Substitutions in a nanobody against a putative zinc ribbon protein

The target was a bacterial putative zinc ribbon domain-containing protein: MDFCQSCGMPLENPGDHGTGSDGGIDNDYWCHCLVAGRFTEPDITMEEMIDKVVGYMENHADIPKGQARPMLVTFMPTLKRWKGEGYFPPTLKHKN

The starting nanobody, numbered sequentially along its chain, was: EVQLVESGGGLVQAGGSLRLSCVASGINISKNFIAWYRQPPGNERDWVATIVKDLRLYADSVKGRFTVSRDNAKNTLYLQMNSLEPEDTATYYCWDLNNGIWGQGTLVTVSS

A model of the two together, with the target as the first chain:
């Protein structure tokens, strides 16, 4: 079973996969997370992503309110996009 | 149809061990995101452990004492529980994210 390395969404079907810079199927990311080799939300923090996924799971996965977050807080830092984020910096919106 | 059936619960003395099983049907357990949850008496269900591909993830309260594993040939998820404490008393559930399905649960009672 593959899952999105940004949000943790299961990648069950070929249509669930994002696309690389060459337009081909990406094996690591969900189609709503990676398009043409670029993240759809390049500035989102890991904490903000956890909040989004908690909301999604509470609405769609029959999980009790508040019970997805402990799992996701543990899981999200293991994903490729967030790996090495052992410390959460206080500044989340630094513009280039 | 998709079913998850937990077993292996029972009465155990503090410091003891139990091994829980979750037998899946209608899904391939190696393909799904499967977790253990537990519901202490009078409380909400709490996350215990998850196995995702080769990762084993644990709640802080059970880390070092519990081990999650699976046997793909038997389509079965396991929870090995060691050094049990009375606070581990709960009904233990399997949960499958992909289908949003819970098992019926198996009761673990840890006496002091």

Nothing was measured experimentally; all structures and binding effects are computational predictions.

Round 1. F33L+N98Y changed a CDR1 ring lying against target M71 and F75, and a CDR3 asparagine hydrogen-bonded to target E12. Predicted affinity diminished versus the starting sequence. L33 touched target F3 and M71, Y98 traded the hydrogen bond for contact with target P10, and binder W95 left target M71. Either substitution could have been responsible.

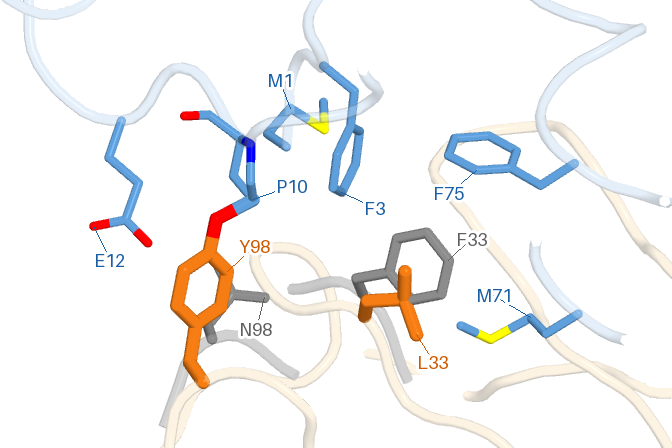
F33L+N98Y, with old side chains gray, new ones orange, and target residues including P10, E12, M71 and F75 blue. The close-ups each come from a single predicted structure, whose polar contacts are dashed; a bond that most other predictions lack is treated as absent in the text.

Round 2. F33L+V52Y paired the same leucine with a change in CDR2, where V52 rested on target F3 and F75. The computed call was that binding went down. The complex could not be placed reliably, so no contacts explain why.

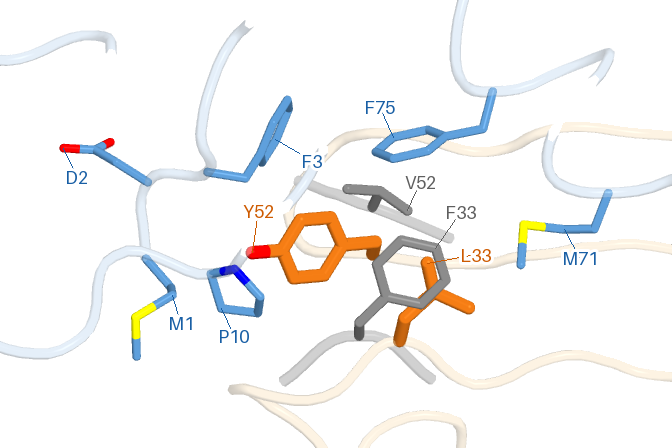
F33L+V52Y with target F3, M71 and F75.

Round 3. L97M+N98Q replaced a leucine that only grazed target P10, M57 and A61, and the asparagine bonded to target E12. The parent sequence was outperformed in the prediction, and both substitutions were carried forward. M97 settled against target P10 and M57, Q98 against P10, and binder W95 against target A61. Closer packing, perhaps helped by methionine's flexibility, seemed to outweigh the lost hydrogen bond.

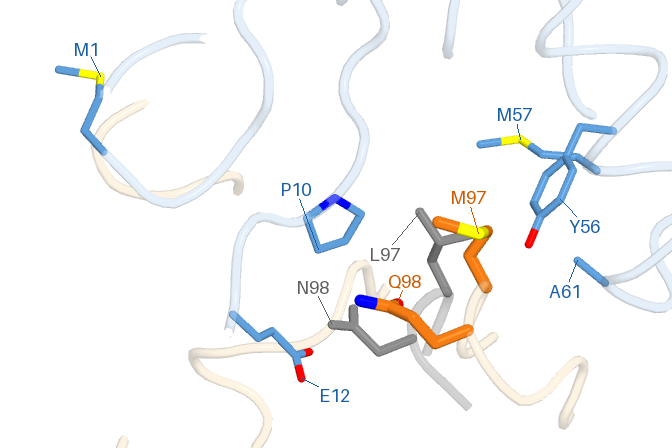
L97M+N98Q with target P10, E12, M57 and A61.

Round 4. F33R+L57F altered the ring on target M71 and F75, and a CDR2 leucine on target T74 and F75. As modeled, the pair appeared to impair binding severely. No dependable pose emerged, though burying a charge among nonpolar side chains would plausibly be costly.

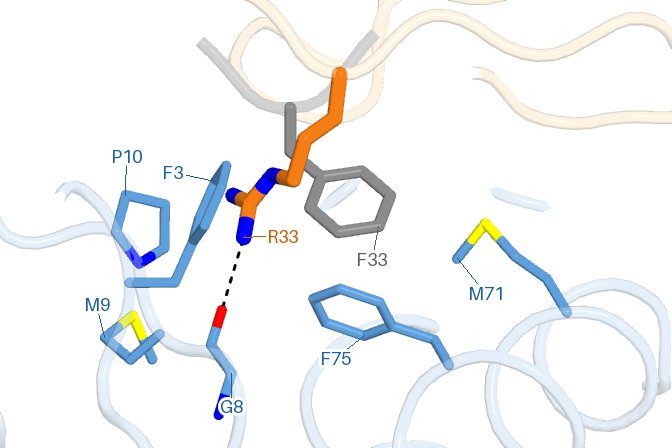
F33R with target F3, M71 and F75.

Round 5. T50K+M97L replaced a threonine that brushed target M71 and reverted the methionine on target P10 and M57. The variant gave a large predicted affinity loss. K50 pressed on target M71 and L97 on target M9, P10 and M57, while binder W95 lost target M57. Lysine probably suited this greasy patch poorly, but the reversion may also have hurt.

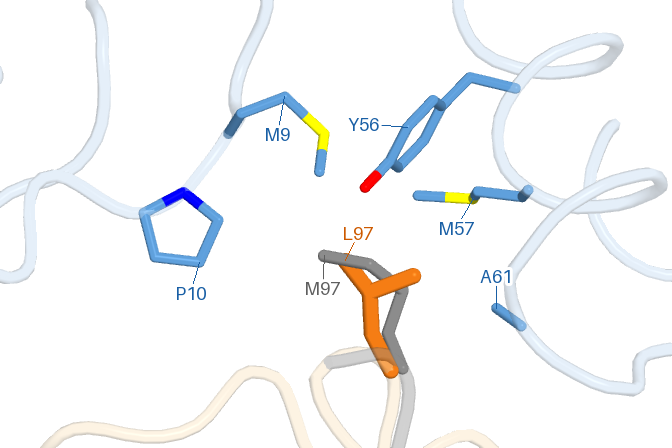
M97L with target M9, P10 and M57.

Round 6. S30N+G100T changed a CDR1 serine with no consistent partner and a CDR3 glycine skimming target A61 and D62. Predicted affinity fell below that of the parent sequence. N30 hardly reached target M1, and T100 met target A61. The hydrogen bond from binder W95 moved from the target's A61 backbone to D62, and binder E44 lost its bond to target Q67, suggesting that added bulk shifted the interface.

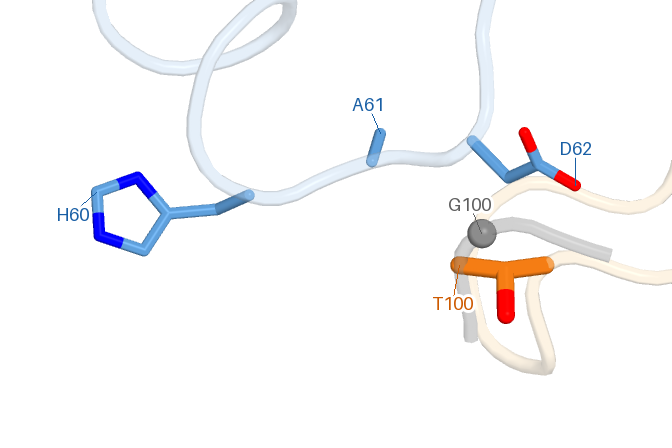
G100T with target H60, A61 and D62.

Round 7. V52I+K53G changed the valine on target F3 and F75, and a neighboring lysine by then only loosely touching target M1, D2 and F3. The computed call was that binding went up, and this became the parent sequence. I52 added target M1 to the valine's contacts, G53 grazed that methionine, and binder T50 engaged target M71. Extra nonpolar surface, a more flexible turn, or both may have seated CDR2 better.

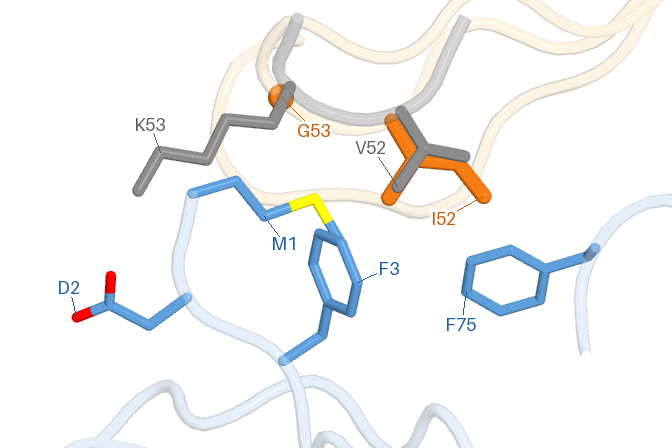
V52I+K53G with target M1, D2, F3 and F75.

Round 8. F33L+L57F shrank the ring now contacting target M57, M71 and F75, and enlarged the leucine on target T74 and F75. The parent sequence was predicted to remain much the better binder. F57 additionally reached target T78, but L33 made only glancing contacts and binder W95 lost target M71. A gain at the edge apparently could not offset a looser center.

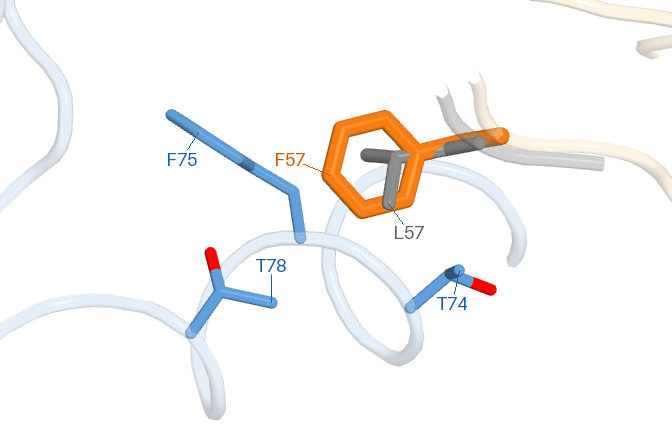
L57F with target T74, F75 and T78.

Round 9. Y58D+G100R replaced a CDR2 tyrosine lightly touching target T74 and the glycine beside target A61 and D62. In the model, this greatly impaired binding. R100 lay against target H60 and A61 and hydrogen-bonded to the H60 backbone, but binder F33 lost target F75 and binder W95 lost target M71. That aromatic packing was probably worth more than the new bond.

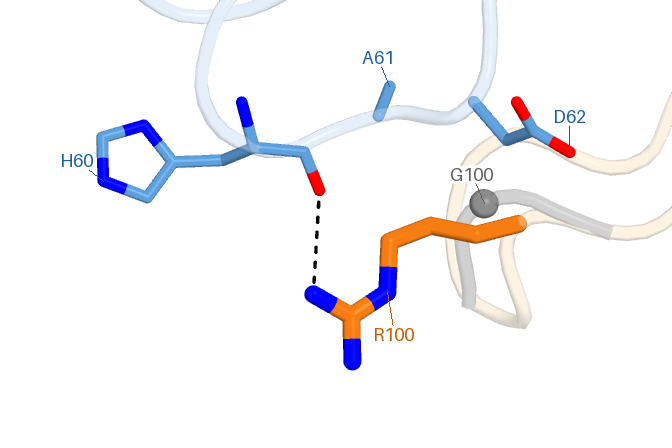
G100R with target H60, A61 and D62.

Round 10. I52V+L57I trimmed the isoleucine on target M1, F3 and F75, and reshaped the leucine on target T74 and F75. The result was approximate parity in predicted affinity, and the parent sequence was kept. Both positions held their partners, suggesting tolerance for similar branched side chains.

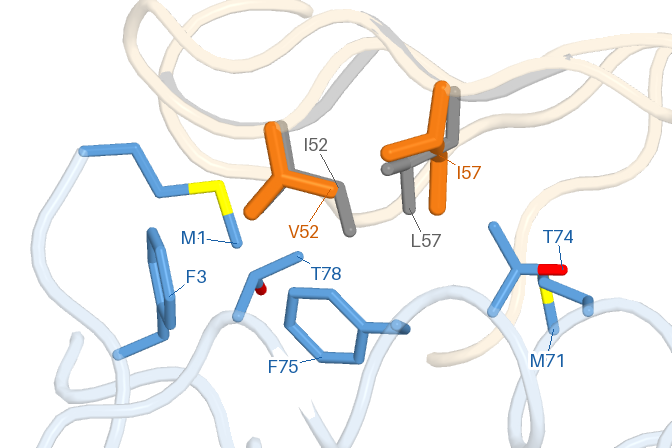
I52V+L57I with target M1, F3, T74 and F75.

Round 11. S30D+G100L changed the serine, now just reaching target M1, and the glycine near target A61 and D62. Predicted affinity diminished sharply. D30 stayed peripheral and L100 leaned on target A61. Binder W95 lost both its bond to that residue and its contact with target M71, and binder E44 released target Q67. Crowding at binder position 100 seemed the likelier cause.

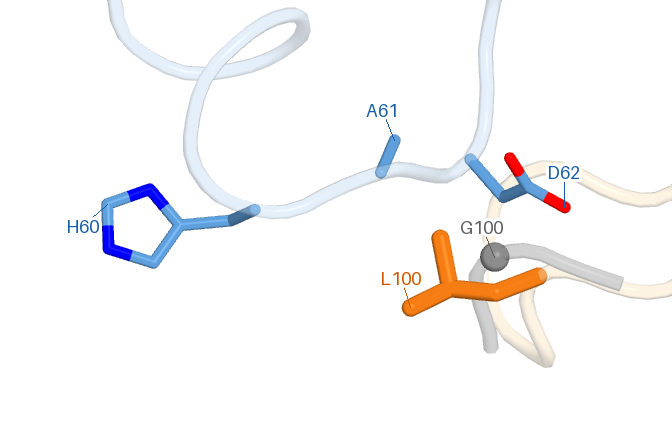
G100L with target H60, A61 and D62.

Round 12. F33Y+G100F added a hydroxyl to the ring on target M57, M71 and F75, and put a ring on the glycine beside target A61. Computed binding was far down. Y33 moved to target M1, F3 and P10, hydrogen-bonding to the target's G8 backbone. F100 covered target H60 and A61, and binder W95 again lost its bond. Displacement of one ring and crowding by the other may both have contributed.

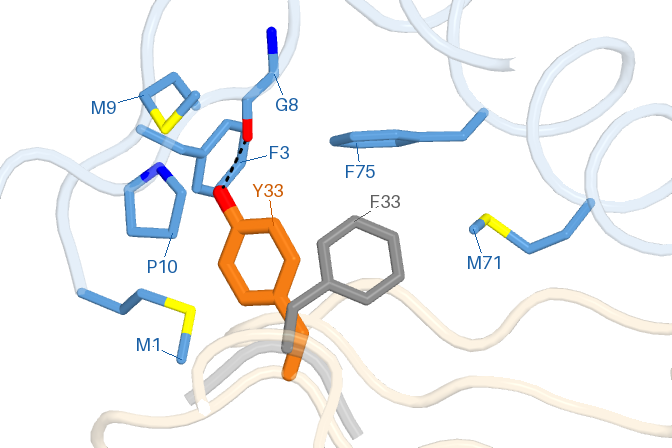
F33Y with target F3, G8, P10, M71 and F75.

Round 13. F33W+Y58N enlarged the ring on target M57, M71 and F75, and replaced the tyrosine bordering target T74. The parent sequence was roughly matched in predicted binding and stayed in place. W33 kept all three partners and added target G8 and L72, while binder I52 lost target M1. The site seemed to accept a larger aromatic without clear benefit.

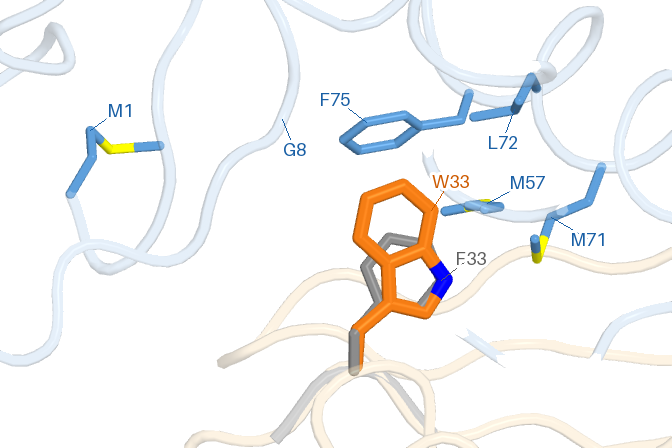
F33W with target G8, M57, M71, L72 and F75.

Round 14. R56I+L57I replaced a CDR2 arginine lacking any stable target contact and the leucine on target T74 and F75. As modeled, the pair enhanced binding, and both substitutions were kept. I56 remained off the target, I57 held the same partners, and binder L55 gained target F3. The contacts explain little, though a subtle adjustment of CDR2 is possible.

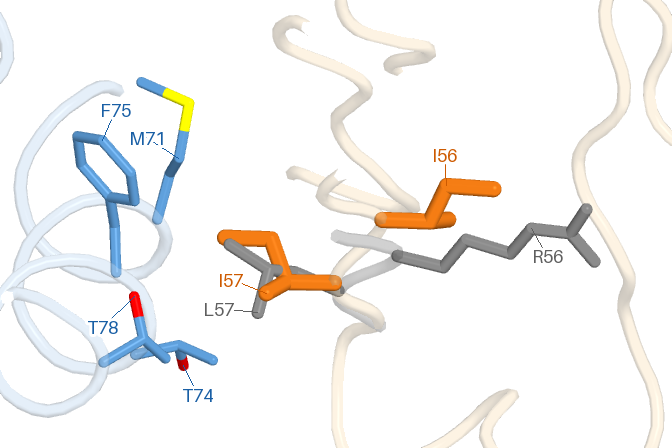
R56I+L57I with target M71, T74, F75 and T78.

Round 15. G53F+W95S changed the glycine near target M1 and the CDR3 tryptophan that spanned target M57, A61, I63 and M71 and bonded to the A61 backbone. The variant showed a large predicted affinity loss. F53 found target D2 and F3, but S95 made no lasting contact. Binder F33 lost target M57 and M71, and binder Y37 lost target I63, so the tryptophan probably supported its neighbors too.

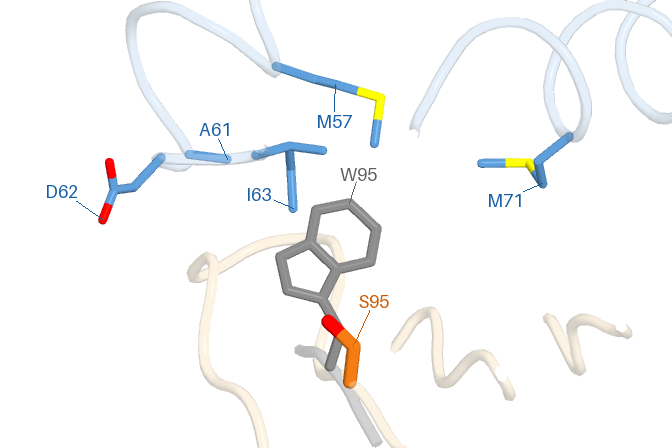
W95S with target M57, A61, I63 and M71.

Round 16. F33L+I52L changed the ring on target M57, M71 and F75, and the isoleucine on target M1, F3 and F75. Predicted affinity dropped far below that of the parent sequence. L52 kept its partners, whereas L33 scarcely reached target M71 and binder W95 lost target M57, pointing to the missing ring as the likelier cause.

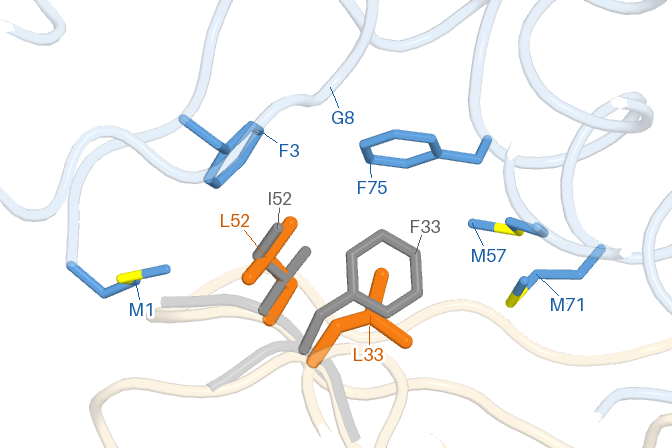
F33L+I52L with target M1, F3, M57, M71 and F75.

The best design came from round 14, carried V52I+K53G+R56I+L57I+L97M+N98Q, and had a confidently modeled interface. It was predicted to bind far better than the start: EVQLVESGGGLVQAGGSLRLSCVASGINISKNFIAWYRQPPGNERDWVATIIGDLIIYADSVKGRFTVSRDNAKNTLYLQMNSLEPEDTATYYCWDMQNGIWGQGTLVTVSS

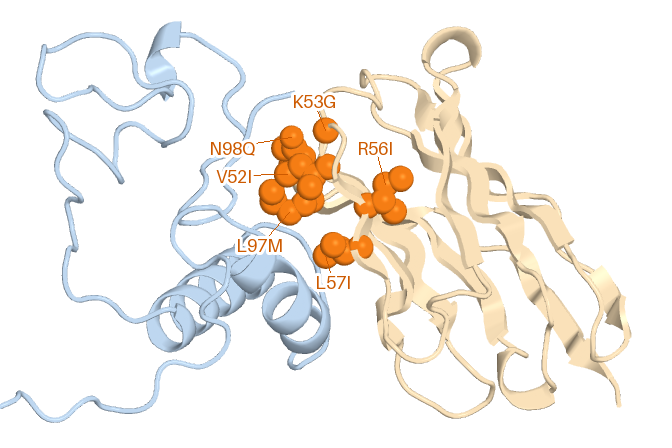
The final complex, with the target pale blue, the binder pale orange, and side chains that differ from the start as orange spheres.

Against this target, the predictions favor an aromatic center, with binder F33 and W95 covering target M57, I63, M71 and F75. Tryptophan appeared tolerable at binder position 33. Around that center they favor branched nonpolar residues at 52, 55 and 57, facing target F3, T74 and F75, with glycine at 53, and M97 and Q98 over target P10. In the binder's framework, W47 supplies a broad ring against target P70, M71 and T74, while Y37, E44 and W102 provide hydrogen bonds to target Q67 and D62.

The predictions disfavor leucine, arginine or tyrosine at binder position 33, lysine at 50, removal of W95, and bulk in place of G100. Because every substitution came in a pair, these individual preferences are inferences. The recurring pattern was that new peripheral contacts did not rescue predicted binding once the central aromatics lost their hold.